Substitutions in a minibinder against an RpiB/LacA/LacB family sugar-phosphate isomerase from Myxococcota

Target sequence: MHYLTSARAVCERVQGAADAVGVLCCGTGMGMSIAANKFRGIYAARCVSAEDAEMARIINNANVLCLAASAGLAVNAQIIDAFMRTPFEGRKIEQLEHLCDFELEARPAPLSDVRVPAVDDVLPKTA

Starting binder: GKRVYVEVDDDEEAVVEAKPLFKRSGGSMALFIYQDKDGIYEVIVFNPEDPDDYRIFRFKSDEKLRRFLKRLFQ

The structures here are computed rather than measured, so read every effect on binding as a prediction.

1. Grafting P48H and F73Q onto the starting design, our first parent, loosens its predicted grip. The binder's loop residue P48 makes a backbone hydrogen bond to target S6, whereas histidine only grazes that area. On the binder's second helix, F73 lies against target L73, N76, A77 and I80, and glutamine keeps only A77 and I80. Either substitution could be responsible.

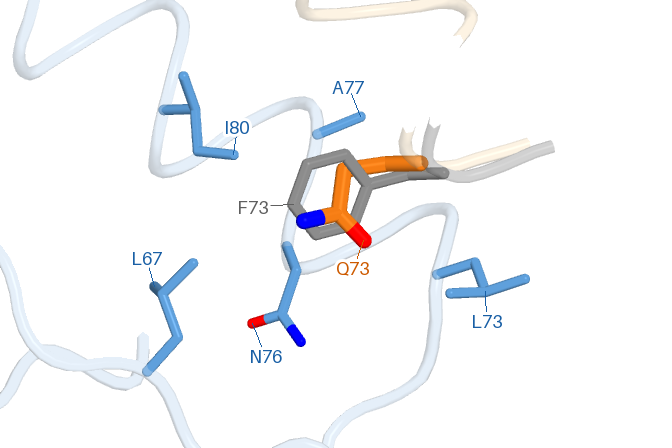
F73Q beside target L73, N76, A77 and I80, with the old side chain gray, the new one orange and target residues blue. Dashes in these pictures mark polar contacts in a single prediction; the discussion ignores those that don't recur across predictions.

2. Carrying L31V and P51V, the variant is probably a stronger binder, and it becomes the parent. In the binder's second strand, V31 keeps the backbone pairing with target V23 but gives up leucine's side-chain contact. In the loop, V51 extends proline's contact with target T5 to S6 and A9. Binder L69 also gains target M84, while P48 loses its hydrogen bond. Better coverage of the target helix may help, as may valine's preference for strands, but the two can't be separated.

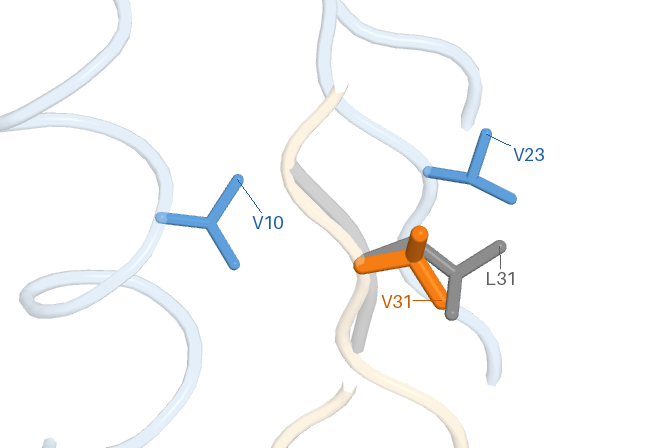
L31V with target V10 and V23.

3. The variant with F32E and F73L is predicted to underperform the parent badly. The binder's F32 ring, also on the second strand, rests against target R13, V14 and A20, and glutamate retains only R13. Leucine at binder position 73 lets go of target L67 and L73. Putting a charge on the largely nonpolar patch under F32 looks costly, although this pair doesn't isolate it.

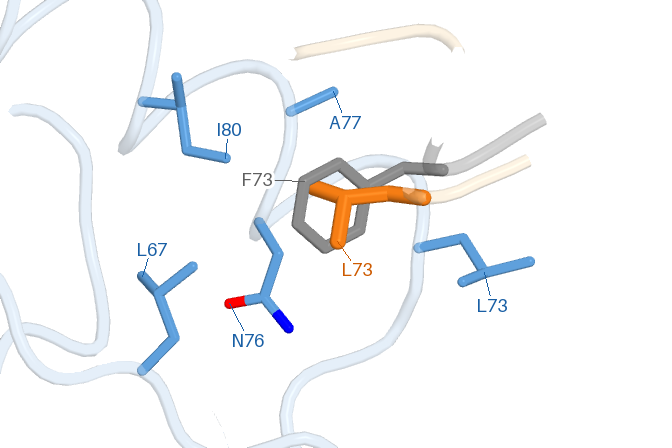
F73L with target L67, L73, N76, A77 and I80.

4. With R66D, the binder appears to bind far less tightly in the model. R66, on the second helix, forms a salt bridge with target D81 and lies against target R85 despite their like charges. The variant has no reliable docked position, so its contacts can't be read. Aspartate presumably replaces the attraction to D81 with repulsion.

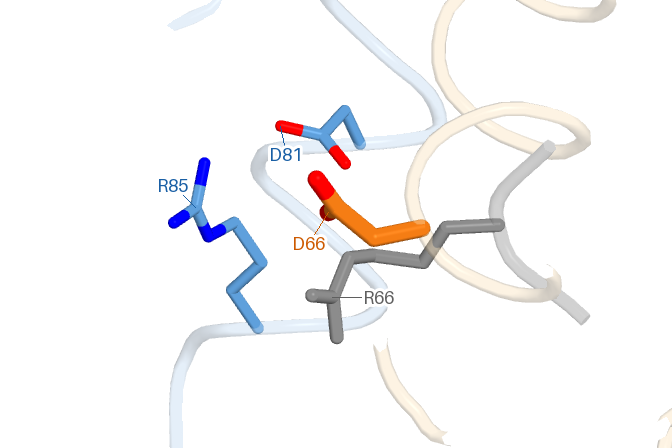
R66D near target D81 and R85, with the variant laid onto the parent's pose.

5. If F46H is applied, binding is expected to go down. F46, on the binder's third strand, covers target A9, V10 and the side chain of R13. Histidine trades that for a hydrogen bond to R13, which seems poor compensation for the lost nonpolar contact.

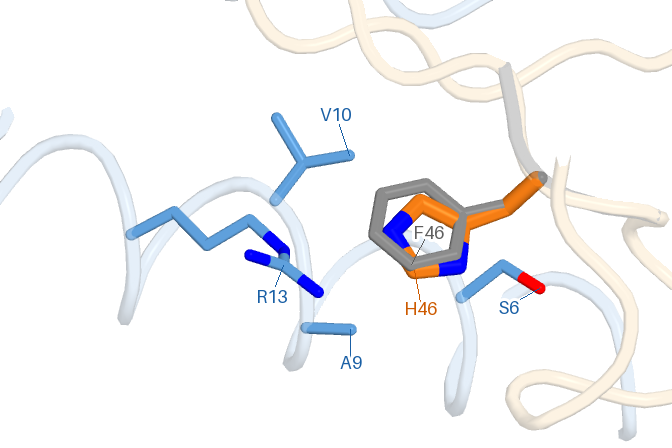
F46H with target S6, A9, V10 and R13.

6. Adding E49A leaves the modeled grip about the same, so the parent stays. This binder loop residue hydrogen-bonds to target H2 through its backbone, which alanine can do equally well. Alanine also rests against H2, with no evident benefit.

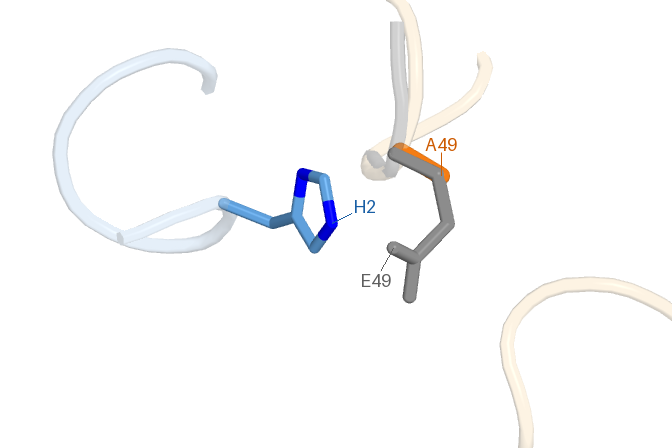
E49A next to target H2.

7. Carrying F73V, the binder is likely stronger than the parent, and this substitution is kept. Phenylalanine reaches target L67, L73, N76, A77 and I80, while valine sits on just A77 and I80. Meanwhile, binder R66 gains target M84 and binder K70 gains target A77. My inference is that the smaller side chain lets the binder's helix settle better.

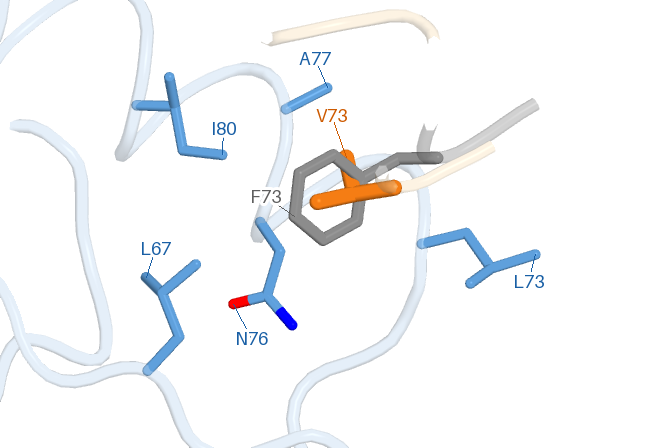
F73V with target L67, L73, N76, A77 and I80.

8. The A30P variant falls far short of the parent in predicted binding. A30 has only glancing target contacts, but it sits in the binder strand that pairs with the target's. Proline touches target S6, while neighboring binder M29 loses both its backbone pairing and its side-chain contact with target C25. Proline's constrained backbone probably distorts the strand, and a new hydrogen bond from binder S28 to C25 doesn't rescue it.

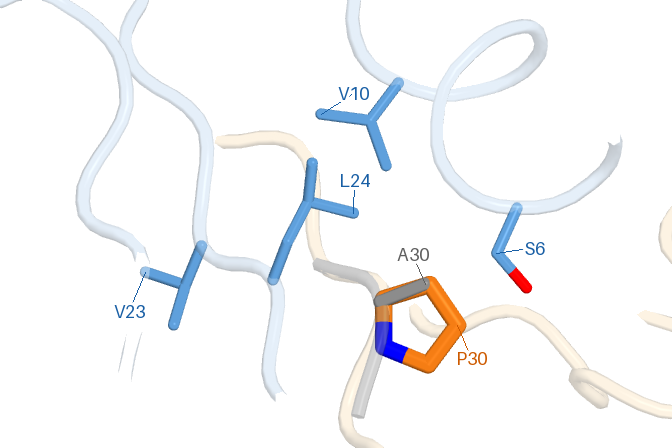
A30P with target S6, V10, V23 and L24.

9. With L65A, the modeled binder holds the target less tightly. L65, on the second helix, only brushes target M84, and alanine has no consistent target contact. So small a loss hardly explains the result. Leucine may support the helix from within the binder, and the shift that brings binder R66's charge near target R85 would fit that.

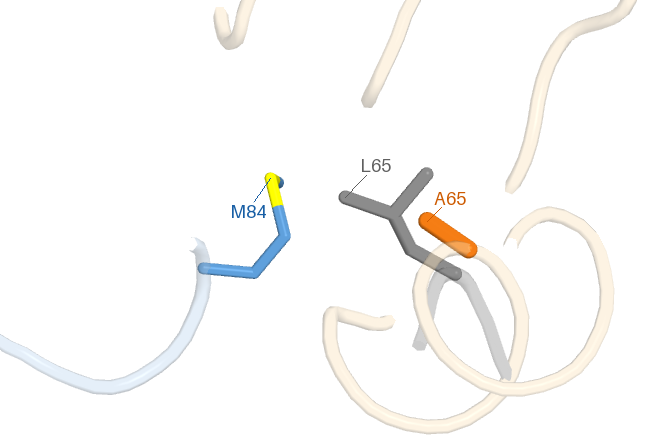
L65A near target M84.

10. Apply F32L and L65A together, and predicted binding drops sharply. Leucine at binder position 32 keeps target R13 but loses V14 and A20, A65 again makes no steady contact, and binder I33 comes off target M84. L65A alone costs less on this same parent, so F32L appears to add damage. Being hydrophobic is apparently not enough to replace the ring.

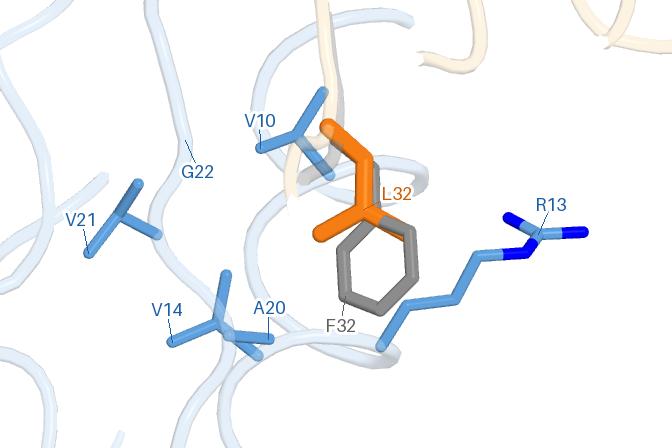
F32L with target R13, V14, A20 and their neighbors.

11. Putting R66Q into the parent weakens its predicted hold. Arginine's salt bridge with target D81 and its contacts with M84 and R85 dwindle to passing touches, and binder K70 loses D81 too. A neutral residue giving a plain loss where an acidic one gave a large loss suggests that positive charge matters here, probably along with reach.

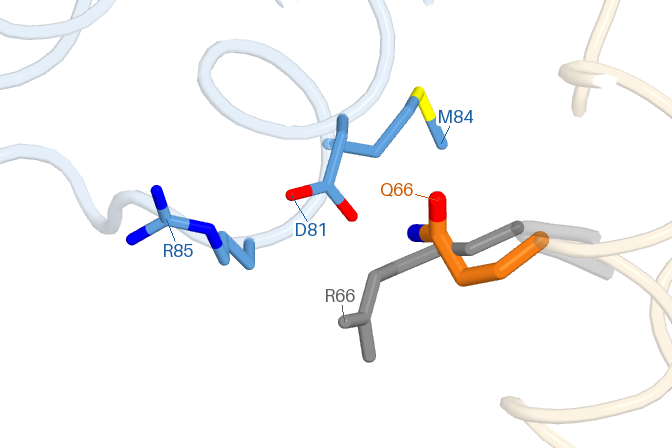
R66Q with target D81, M84 and R85.

12. Carrying F32Q and P48N, the variant is probably a much weaker binder. In the parent, binder F32 covers target R13, V14 and A20, while P48 just skims target H2 and S6. The variant can't be placed on the target with confidence. Losing the ring is the likelier cause given variants 3 and 10, but P48N may contribute.

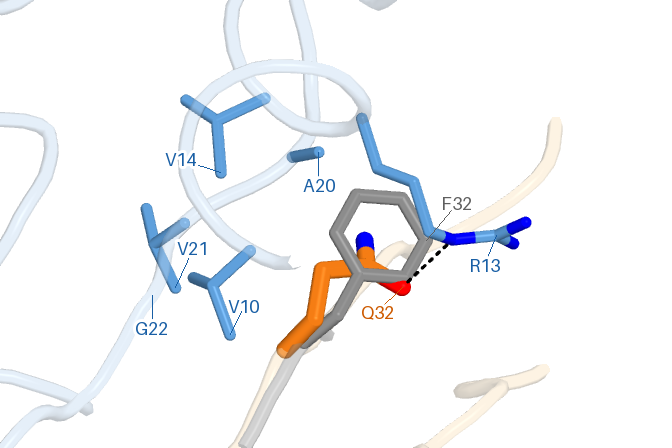
F32Q with target R13, V14, A20 and their neighbors.

13. The binder with V31I roughly matches the parent in predicted binding and isn't carried forward. Both residues make the backbone pairing with target V23, and both are beta-branched and suit a strand. The extra carbon brings no new firm contact.

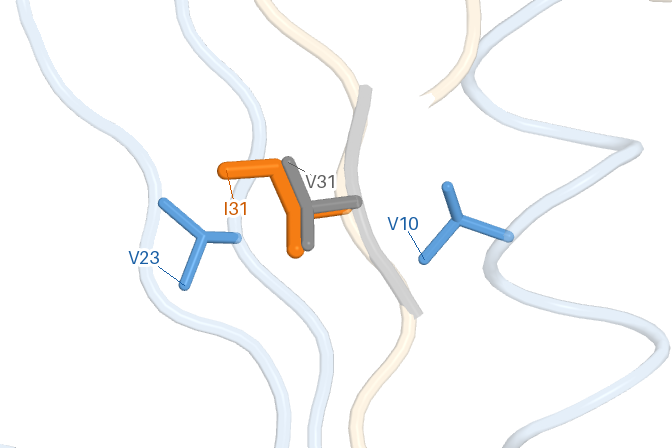
V31I with target V10 and V23.

14. With P48H alone, the binder is predicted to bind less tightly. Proline hardly engages target H2 and S6, whereas histidine presses against H2 and Y3 and hydrogen-bonds to S6. These added contacts don't explain a loss, but proline may be holding the loop in a useful shape. This substitution could account for variant 1, leaving F73Q's own effect unknown.

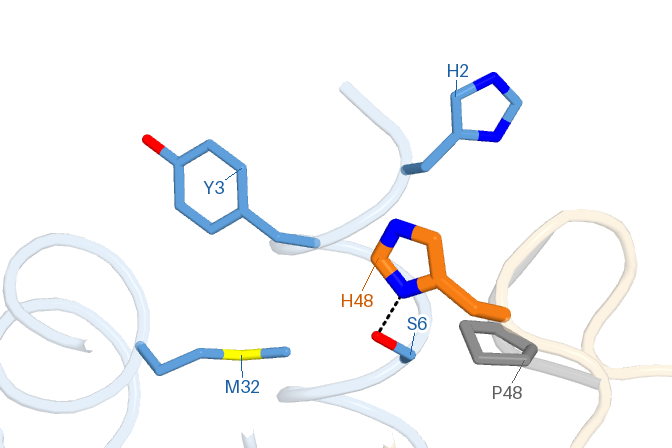
P48H with target H2, Y3, S6 and M32.

15. If G27D is introduced, binding is expected to stay about flat, and the parent is retained. The binder's loop glycine sits at the fringe of target C25 and A69. Aspartate also skims target C26 and G27 but finds no firm partner, which may be why it matters so little.

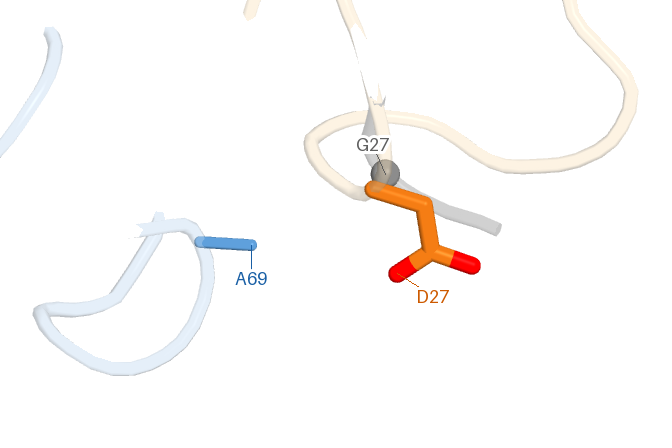
G27D near target A69.

16. Grafting M29L onto the parent improves its computed grip, giving a new parent. Binder M29 pairs with the backbone of target C25 and lays its side chain against V23 and C25. Leucine keeps both interactions with C25 and drops V23, so the contacts alone don't account for the gain. A less flexible hydrophobic side chain may simply cost less to fix in place.

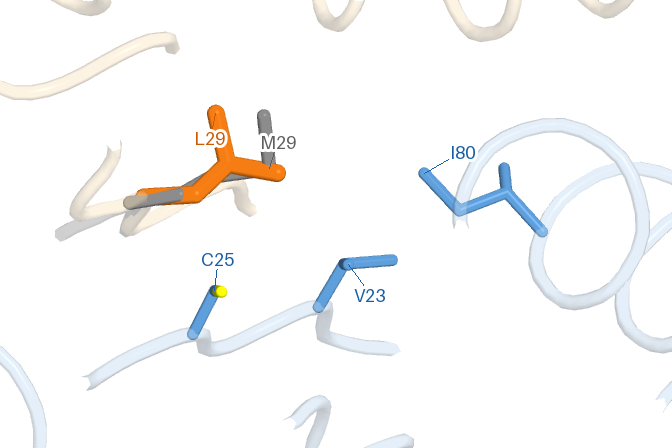
M29L with target V23, C25 and I80.

17. Carrying the reversion V73F, the binder is probably weaker than the parent. The ring adds target L67, L73 and N76 back to valine's A77 and I80, but binder R66 loses target M84 and binder Q74 loses target A77. This mirrors variant 7 and supports the idea that bulk here compromises the rest of the helix's fit.

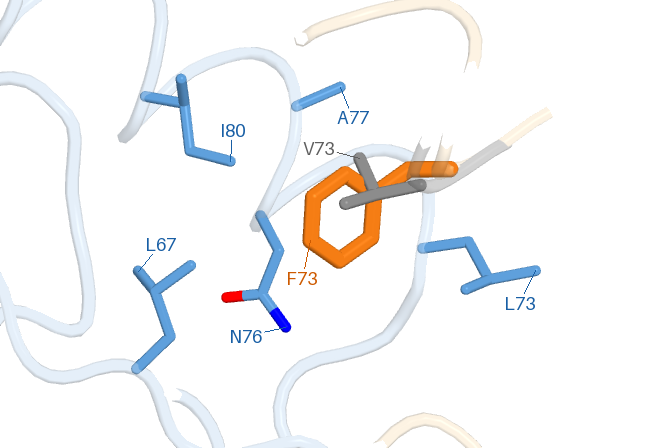
V73F with target L67, L73, N76, A77 and I80.

18. The variant with L29K and K70M is predicted to do far worse than the parent. K29 keeps its interactions with target C25, and M70, like the lysine before it, lies against target A77 and D81. Elsewhere, binder F22 loses target L73, and binder V73 and Q74 lose target A77. A charge in the nonpolar surroundings of position 29 could be at fault, as could removing one beside D81.

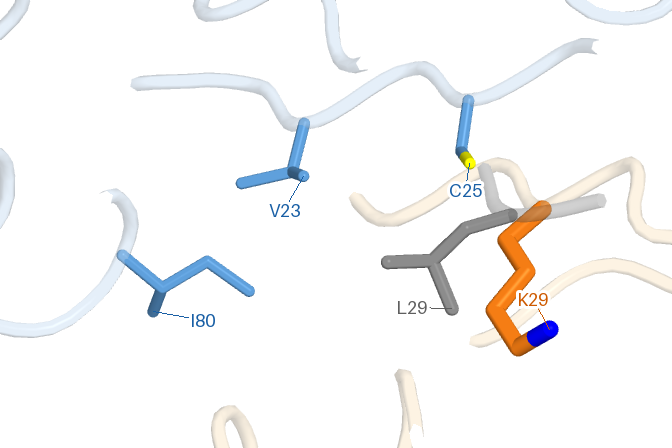
L29K with target V23, C25 and I80.

19. With Y34A and K70P, the binder appears to bind about as tightly in the model, so the parent stands. At binder strand position 34, alanine keeps target A20 but loses A17. P70 adds target I80 to lysine's A77 and D81, while binder I33 and R66 lose target M84 and binder L69 loses I80. Neither original side chain looks indispensable, though opposing effects could be canceling.

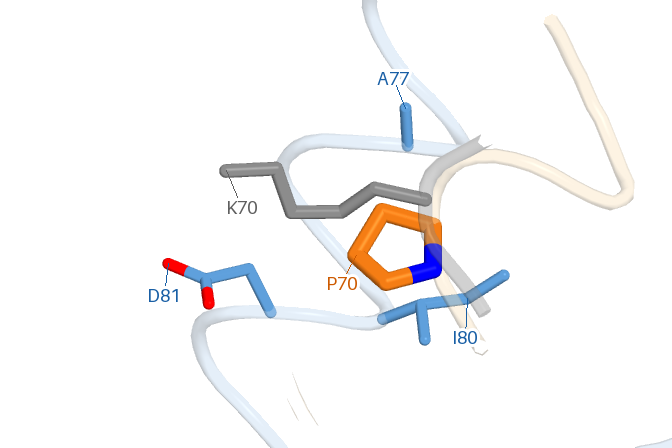
K70P with target A77, I80 and D81.

The best design overall is variant 16, which carries M29L, L31V, P51V and F73V. It has a confidently modeled interface and is predicted to bind far better than the starting design.

Final binder: GKRVYVEVDDDEEAVVEAKPLFKRSGGSLAVFIYQDKDGIYEVIVFNPEDVDDYRIFRFKSDEKLRRFLKRLVQ

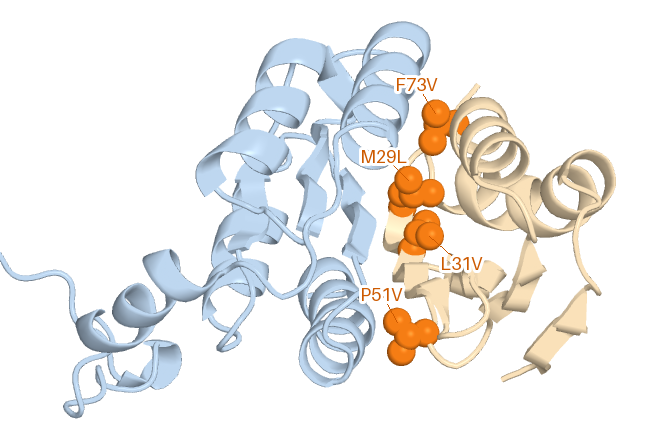
The final complex, with the target pale blue, the binder pale orange and side chains that differ from the start as orange spheres.

The predictions favor a binder whose strand pairs backbone to backbone with the target, through binder positions 29, 31 and 33 against target C25, V23 and V21. Leucine is preferred at 29, and valine or isoleucine suits 31. Beside that strand, they favor phenylalanine at binder positions 32 and 46, covering target A9, V10, R13, V14 and A20. In the binder's loop, proline beats histidine at 48, and V51 lies along target T5, S6 and A9, though it was tested only alongside L31V.

On the binder's second helix, the predictions favor arginine at 66 for target D81, leucine at 65, and a compact valine at 73 against target A77 and I80, with L69 covering target I80 and M84. Binder positions 27 and 49 tolerate the substitutions tried. The things to avoid are proline at 30, an acidic or neutral replacement for R66, loss of the F32 ring, histidine at 46, and extra bulk at 73, even when it touches more of the target.